Client: What is the target, and where is its site?

Consultant: It is a GNAT family N-acetyltransferase from Halobacteriales. The site spans helices, strands and loops, mixing exposed tyrosines with an acidic stretch. All structures and outcomes here are model predictions, unchecked by experiment.

Client: The target's sequence is: MVNFIPLVPESPAFERVIDCYRDVWASAGEGEARTSVAERFSAHATYPGYRGVVALATDPDELAAAGVEGEDEAVLGYCYGYASRPDQYYHGLLRESLPVEEGDRWLADCFEFVELGVHVGARERGLGSTLHDALLDGVENATSLLTTGVENDPARRFYERRGWDVVHEPFESDDGRPYVVMGRSLGQDAGAAGSDRGRV

The starting nanobody is: QVQLQESGGGLVQAGGSLRLSCAGSGRDFGSFRVAWFRQAPGKEREFVSSIGSIKGSTVYRDSVKGRFTIARDNAANAVYLQMNSLKPEDTAVYYCAAARGPPPTEYWGQGTQVTVSS

Folding the sequences together gives this model.
């Protein structure tokens, strides 16, 4: 069985989450040092409203299905976010980069959806959808925002199917790639608690 | 890892000018977007300006557009905020922040005081 546990820096699973992140992004943004990733994830875990979830496999059948047989356990995916606050870098950048109306609508009471990654061997099995829903379940903020690559069509389709809309495109970046800001109203799903809206 | 050190703050009369500097450590500093934030007494910290690493794209808070100019010097591993036509409401501690991404990885300096007297 896949267990969903908190993403916390002091857990033995934390180091495996860092490895999973690096494997997920190896072809897209590699070159980031392992210690740099660990420091970022640890720093974010201290932010107000932080929530994090890890999908952990210890069952031999799940390990084999993910192509990690021979291990005692594996991180199959992870996600986290935190409350978007005016004193954070990214909140301030978004506020001044977005049209005023969009900034007012999306940033007043916002949960920043920061990371979602699924191990390559565990994709196409609904784990991304399960992690997404687990992260947002119980978030009391009115909205959520995320940022992903404009040309990352799989991610954009994944989020669109889960009720995310484009808020701003393009969002200028310094890595030579354009980004899109996507947003979701969280209050619209309150009356459907426990409802599964995700279909693969 | 990035460490940031601000300088150039001080006391200035209204209408005057100051130039703030943000010195970054490490060769990787040039790949970060750098921003200035400020915090006035009793207020939350607020965004002032940012500058990108590759294109040098700039963003300014509306209240400082036309008065403040952000610039970077990659050879010096530094970012500057030229502040002209200063007003008493610009009085604050100014913080430098460096970020990369999305999602942002951010590092903060310790701040430098700017005081604009009427």
């Amino acid at each position: 069985m896949v267990n969903f546990i908190p993403l916390v820096p002091e857990s033995p699973a934390f180091e495996r989450v860092i490895d999973c992140y690096r494997d997920v992004w190896a072809s897209a943004g590699e070159g980031e040092a392992r210690t740099s990733v660990a420091e970022r994830f640890s720093a974010h875990a201290t932010y107000p409203g932080y929530r994090g979830v890890v999908a952990l496999a210890t069952d031999p059948d799940e390990l084999a299905a993910a192509g990690v047989e021979g291990e005692d356990e594996a991180v199959l995916g992870y996600c986290y976010g935190y409350a978007s606050r005016p004193d954070q870098y990214y909140h301030g950048l978004l506020r001044e980069s977005l049209p005023v109306e969009e900034g007012d609508r999306w940033l007043a009471d916002c949960f920043e959806f920061v990371e979602l990654g699924v191990h390559v061997g565990a994709r196409e099995r609904g784990l991304g959808s399960t992690l997404h829903d687990a992260l947002l379940d119980g978030v009391e903020n009115a909205t959520s925002l995320l940022t992903t690559g404009v040309e990352n069509d799989p991610a954009r389709r994944f989020y669109e199917r889960r009720g995310w809309d484009v808020v701003h495109e393009p969002f200028e970046s310094d890595d030579g790639r354009p980004y899109v800001v996507m947003g979701r109203s969280l209050g619209q799903d309150a009356g459907a608690a426990g409802s599964d809206r995700g279909r693969v | 890892q990035v460490q940031l050190q601000e300088s150039g703050g001080g006391l200035v009369q209204a209408g005057g000018s100051l130039r703030l500097s943000c010195a970054g450590s490490g060769r990787d500093f040039g790949s970060f977007r750098v921003a200035w934030f400020r915090q006035a007494p009793g207020k939350e910290r607020e965004f002032v300006s940012s500058i990108g690493s590759i294109k040098g794209s700039t963003v300014y808070r509306d209240s400082v557009k036309g008065r403040f100019t952000i610039a970077r010097d990659n050879a010096a591993n530094a970012v500057y905020l030229q502040m002209n036509s200063l007003k008493p409401e610009d009085t604050a501690v100014y913080y430098c922040a460096a970020a990369r991404g999305p999602p942002p990885t951010e590092y903060w300096g310790q701040g430098t005081q700017v005081t604009v007297s009427s």

Numbering runs sequentially along each chain, without an antibody scheme. Swaps are always in the binder, and the residues they touch are the target's.

The first trial changes arginine 33 to asparagine, alanine 35 to leucine, alanine 99 to proline and proline 104 to lysine. Arg33 salt-bridges Asp174 and, like both alanines, touches Tyr89; Pro104 meets His44 and Tyr90. Does the binder hold on differently?

Consultant: Yes, it is predicted to lose hold, with no reliable placement on the target. Lost charge pairing or crowding around Tyr89 could be responsible.

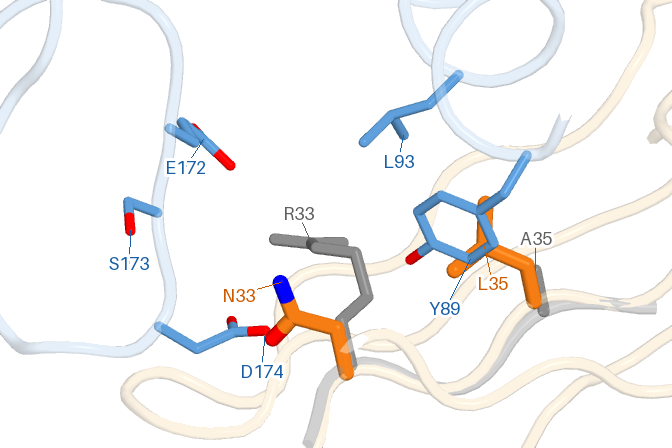
Arginine 33 to asparagine and alanine 35 to leucine, overlaid on the earlier pose near Tyr89 and Asp174, with old side chains gray, new ones orange and target residues blue. Only one of the repeated predictions is pictured each time, with dashes for its possible hydrogen bonds; only those that persist from model to model count as bonds in the text.

Client: Next come alanine 99 to glycine and glutamate 106 to aspartate. Both touch Tyr89, and Glu106 hydrogen-bonds its backbone. Stronger or weaker?

Consultant: Weaker, in prediction, with no dependable pose. The shorter side chains may fall short of Tyr89.

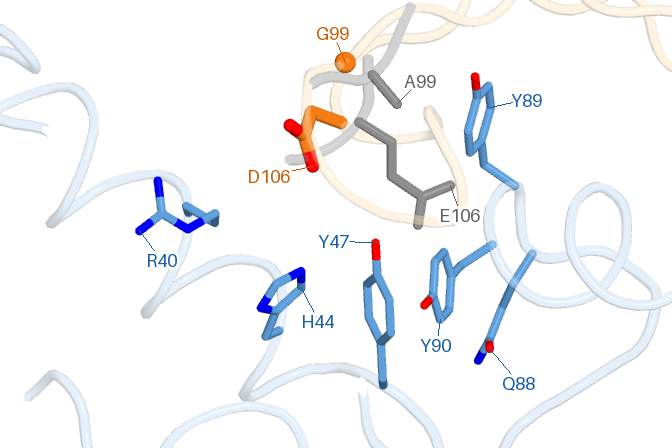
Glutamate 106 to aspartate and alanine 99 to glycine, overlaid on the earlier pose near Tyr89.

Client: Take serine 50 to tryptophan and proline 103 to tyrosine. Ser50 grazes Leu93; Pro103 rests against Val114 and Glu115. Gain or loss?

Consultant: Seemingly a loss, as modelled. The docking becomes uncertain, perhaps because one or both bulky rings lack room.

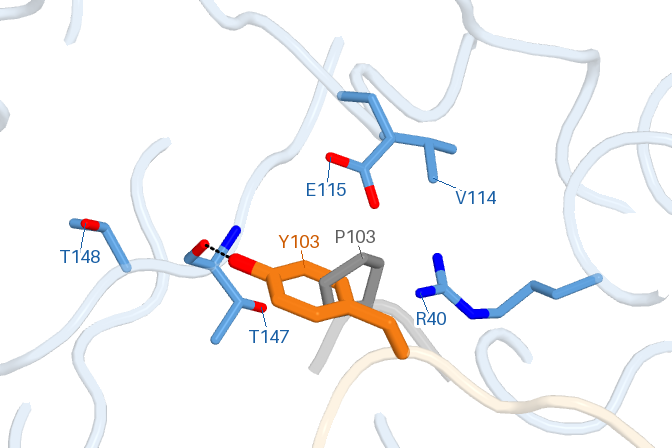
Proline 103 to tyrosine, near Val114 and Glu115.

Client: What about glycine 52 to aspartate and glycine 101 to glutamine? They only brush Asp174 and Ser173, respectively. Does the hold change?

Consultant: Yes, it is predicted to hold better, and this becomes the best design so far. Gln101, in the CDR3 loop, lies against Tyr90 and hydrogen-bonds it, while its backbone bonds to Tyr179. That may outweigh Asp52 sitting near the like-charged Glu172, though neither swap is tested alone.

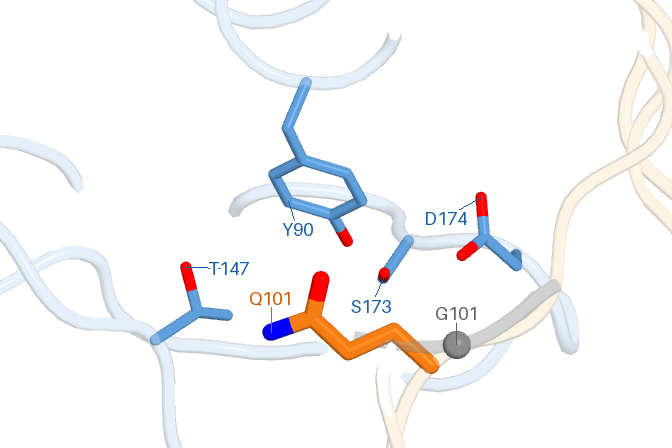
Glycine 101 to glutamine, near Tyr90 and Ser173.

Client: On that design, try proline 104 to leucine and glutamate 106 to leucine. Pro104 now touches Val114; Glu106 touches Tyr89 and hydrogen-bonds Tyr47. Stronger or weaker?

Consultant: Much weaker by prediction, without a credible pose. Leucine offers neither proline's rigidity nor glutamate's hydrogen bond, and either might matter.

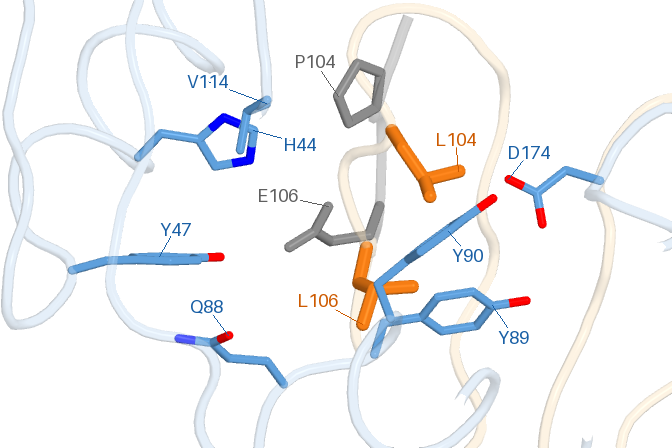
Proline 104 to leucine and glutamate 106 to leucine, overlaid on the earlier pose near Val114 and Tyr47.

Client: Consider arginine 33 to tyrosine alone. This CDR1 arginine contacts Leu93, bonds to Glu172's backbone and salt-bridges Asp174. Gain or loss?

Consultant: A large predicted loss, leaving the binder's position unclear. The acidic loop probably needs a long, positive partner.

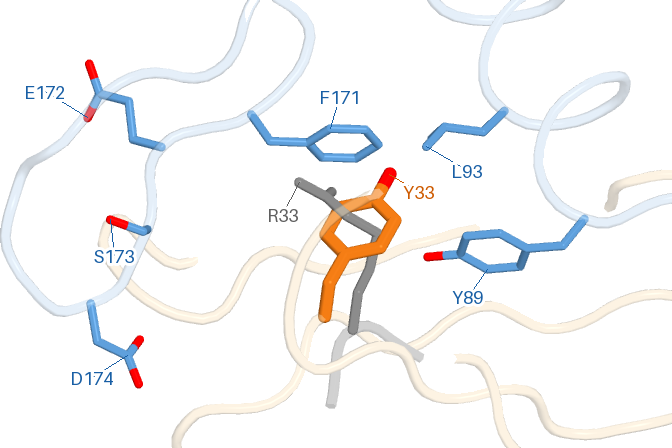
Arginine 33 to tyrosine, near Glu172 and Asp174.

Client: Now alanine 35 to valine and proline 104 to lysine, which touch Tyr89 and Val114, respectively. Does it hold differently?

Consultant: Yes, it is expected to lose hold badly, and no convincing complex emerges. Valine may crowd Tyr89, or lysine may loosen CDR3.

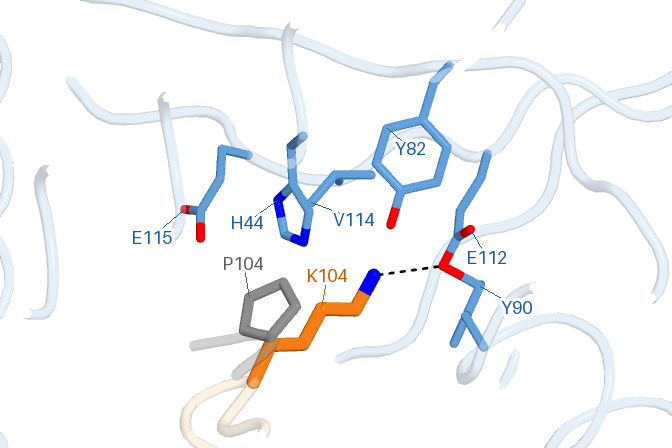
Proline 104 to lysine, near His44 and Val114.

Client: And proline 102 to tyrosine, where the proline lies against Tyr179? Stronger or weaker?

Consultant: Far weaker, the prediction says, with no settled pose. An aromatic ring is probably too large there.

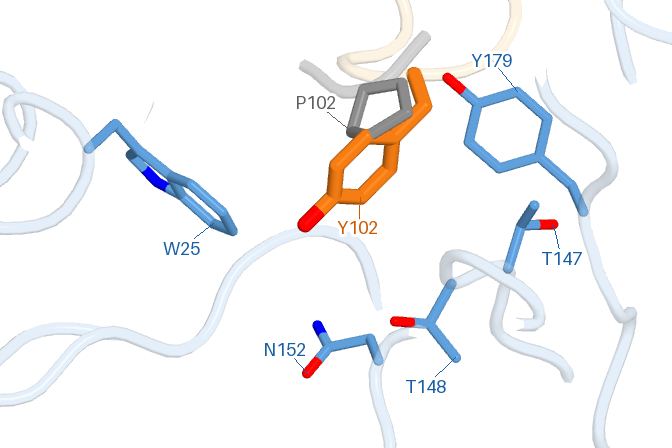
Proline 102 to tyrosine, near Thr147 and Tyr179.

Client: Try arginine 33 to lysine and serine 53 to aspartate. Arg33 pairs with Asp174, and Ser53 bonds to that residue's backbone. Gain or loss?

Consultant: Seemingly a loss in computed binding. Lys33 only skims Tyr89 and Tyr179, and Asp53 makes no lasting contact. Positive charge alone may not replace arginine's branched hydrogen-bonding tip, although the acidic loop could also repel Asp53.

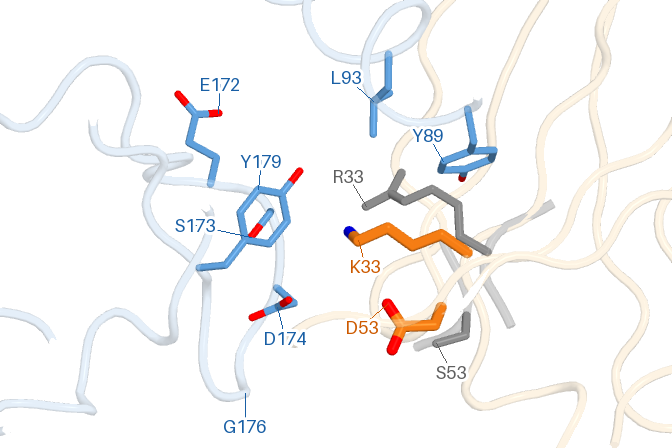
Arginine 33 to lysine and serine 53 to aspartate, near Tyr89 and Asp174.

Client: Next are alanine 97 to glutamate and alanine 99 to glycine, both against Tyr89. Does the hold change?

Consultant: Yes, the predicted hold drops sharply, and the pose is unreliable. Burying a charge beside the ring or removing a methyl group could each hurt.

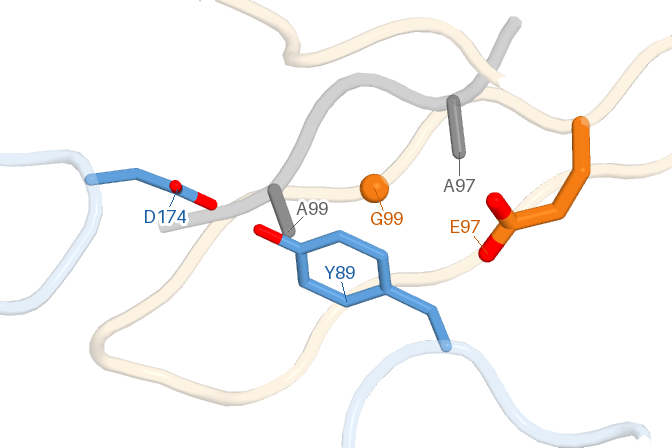
Alanine 99 to glycine and alanine 97 to glutamate, near Tyr89.

Client: What about arginine 33 to tyrosine with arginine 100 to isoleucine? The first salt-bridges Asp174; the second just grazes it. Stronger or weaker?

Consultant: Much weaker as modelled, with no trustworthy placement. Tyr33 does that alone, so this says little about Ile100.

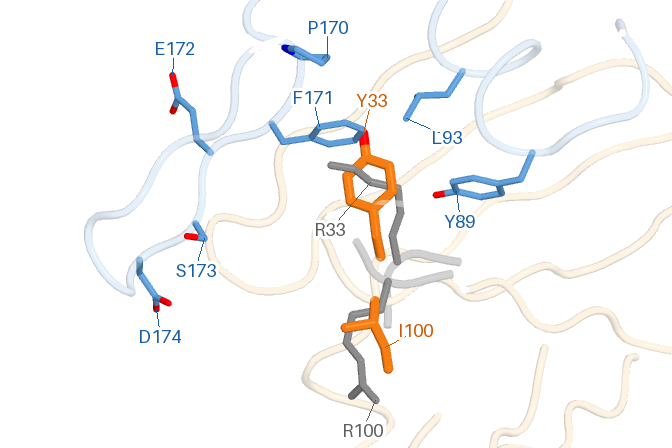
Arginine 33 to tyrosine and arginine 100 to isoleucine, near Glu172 and Asp174.

Client: Take arginine 33 to histidine and alanine 99 to phenylalanine, whose contacts include Asp174 and Tyr89, respectively. Gain or loss?

Consultant: A heavy computed loss, again without a clear pose. Histidine is shorter and mostly neutral, and phenylalanine may collide with Tyr89.

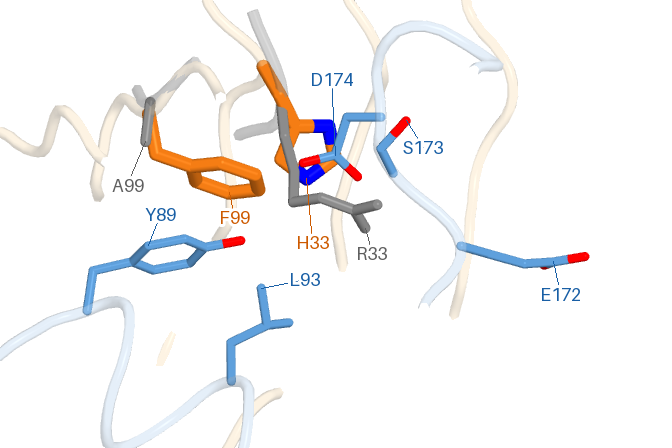
Arginine 33 to histidine and alanine 99 to phenylalanine, near Asp174 and Tyr89.

Client: Now glutamine 101 to leucine, at the position that hydrogen-bonds Tyr90 and Tyr179. Does it hold differently?

Consultant: Yes, it is predicted to hold better, and the swap is kept. Leu101 nestles against Tyr90 and Phe171, and the binder's Pro104 regains a backbone bond to His44. This aromatic patch apparently rewards nonpolar packing more than glutamine's hydrogen bonds.

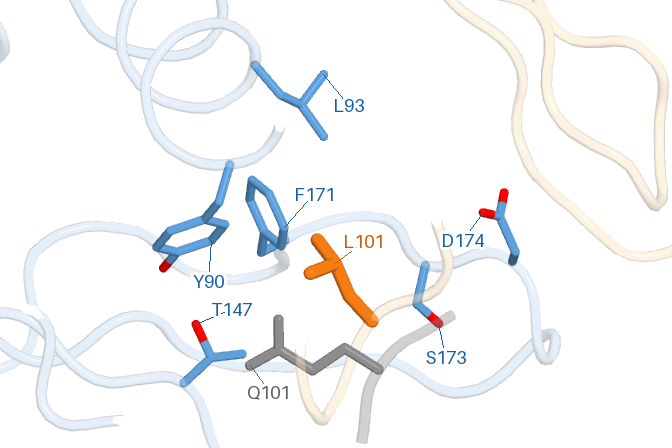
Glutamine 101 to leucine, near Tyr90 and Phe171.

Client: From there, try phenylalanine 32 to leucine and leucine 101 to threonine. Phe32 has no lasting contact; Leu101 touches Tyr90 and Phe171. Stronger or weaker?

Consultant: Weaker, by prediction. Leu32 just reaches Asp174, while Thr101 leaves those rings and only brushes the acidic loop and Tyr179. Lost hydrophobic packing is the likely cause.

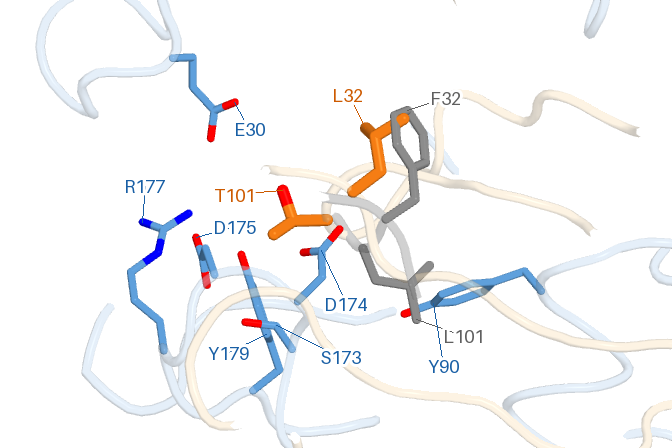
Leucine 101 to threonine and phenylalanine 32 to leucine, near Tyr90 and Asp174.

Client: And aspartate 52 to glycine with leucine 101 to threonine? Asp52 grazes Asp174, and Leu101 still meets those rings. Gain or loss?

Consultant: A large predicted loss, with no convincing pose. The steeper fall than in the previous trial hints that Asp52 helps, though its contacts don't explain how.

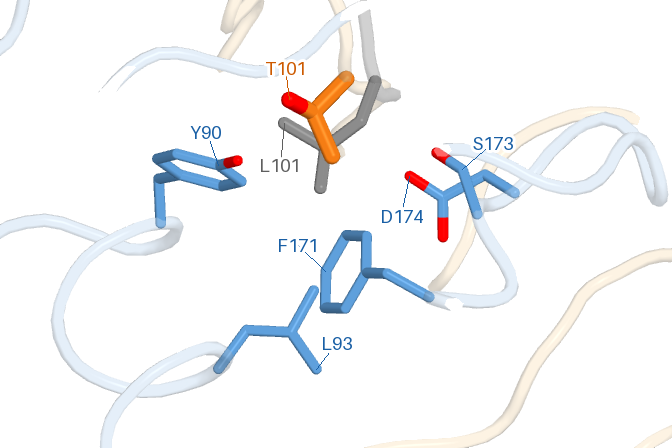
Leucine 101 to threonine, near Tyr90 and Phe171.

Client: Consider serine 57 to aspartate and proline 102 to valine. Ser57 now has no regular partner; Pro102 touches Tyr179. Does the hold change?

Consultant: Yes, the modelled hold improves, and both swaps carry forward. Val102 meets Thr147 as well as Tyr179, Asp57 skims Glu172, and the binder's Arg33 gains a hydrogen bond to Tyr89. Compact valine plausibly fits where tyrosine cannot, but the credit can't be divided.

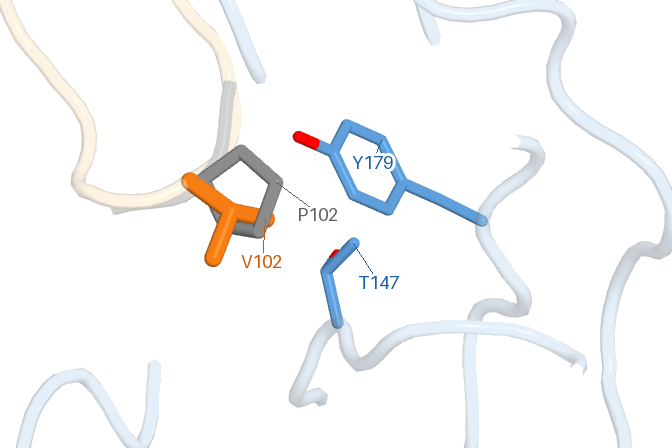
Proline 102 to valine, near Thr147 and Tyr179.

Client: What about leucine 101 to valine? In this design, leucine touches Tyr89, Leu93, Phe171 and Tyr179. Stronger or weaker?

Consultant: Neither; the predictions are about equal, so leucine stays. Val101 contacts Tyr89, Tyr90 and Phe171, and its backbone bonds to Asp174. Valine resembles threonine in shape, which suggests that being nonpolar is what counts.

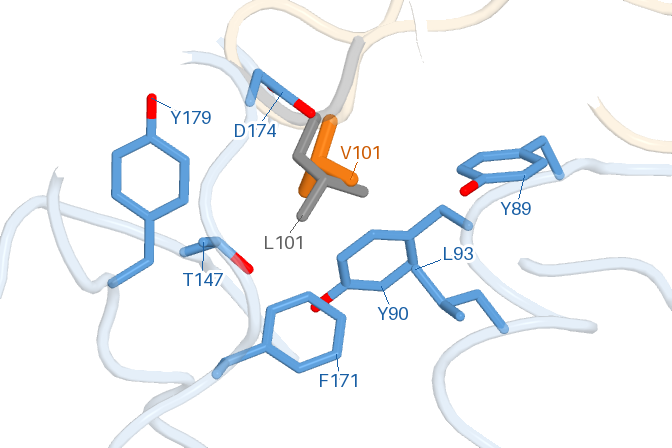
Leucine 101 to valine, near Tyr89, Tyr90 and Phe171.

Client: Take phenylalanine 32 to leucine, valine 34 to tyrosine, serine 53 to arginine and aspartate 57 to threonine. Phe32 grazes Asp174, Val34 has no steady contact, Ser53 bonds to Asp174's backbone and Asp57 skims Glu172. Gain or loss?

Consultant: Seemingly a gain in predicted binding, and all are kept. Tyr34's backbone hydrogen-bonds Tyr89, Arg53 brushes Asp174 and Asp175, and Leu32 and Thr57 make no lasting contact. A more positive surface may suit the acidic loop, but no swap is isolated.

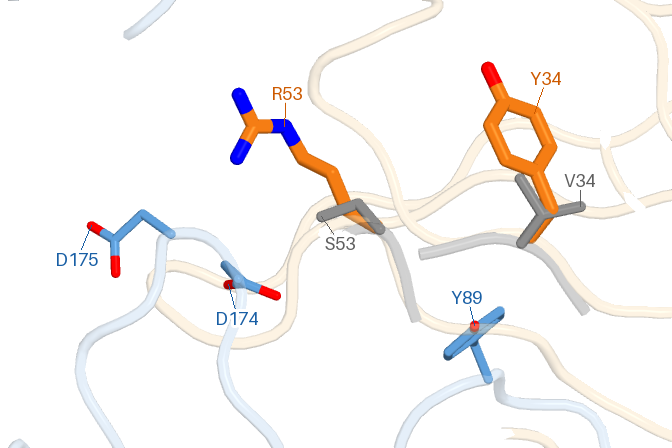
Serine 53 to arginine and valine 34 to tyrosine, near Asp174, Asp175 and Tyr89.

Client: Which design is best overall?

Consultant: That one, with a confidently modelled interface and far better predicted binding than the start: QVQLQESGGGLVQAGGSLRLSCAGSGRDFGSLRYAWFRQAPGKEREFVSSIDRIKGTTVYRDSVKGRFTIARDNAANAVYLQMNSLKPEDTAVYYCAAARLVPPTEYWGQGTQVTVSS

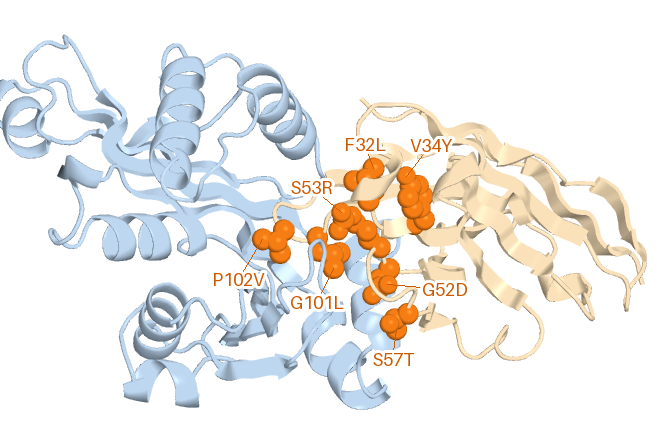
The final complex, with the target pale blue, the binder pale orange and side chains that differ from the start as orange spheres.

Client: So what does this target want from a binder?

Consultant: The predictions favor surrounding the target's Tyr89 with the binder's small Ala35, Ala97 and Ala99, along with Phe37 and Glu106, which bonds to its backbone. They favor arginine at 33, finally salt-bridged to Glu172; leucine or valine at 101 against the aromatic patch; and a compact residue at 102 beside Thr147 and Tyr179. Framework residues Arg45 and Phe47 add contacts with Asp87 and the Leu93 helix.

The clearest things to avoid are tyrosines at 33 and 102. Threonine at 101 and replacements for those alanines, Pro103, Pro104 or Glu106 also fare poorly in prediction, though only in combinations, so those warnings are less certain.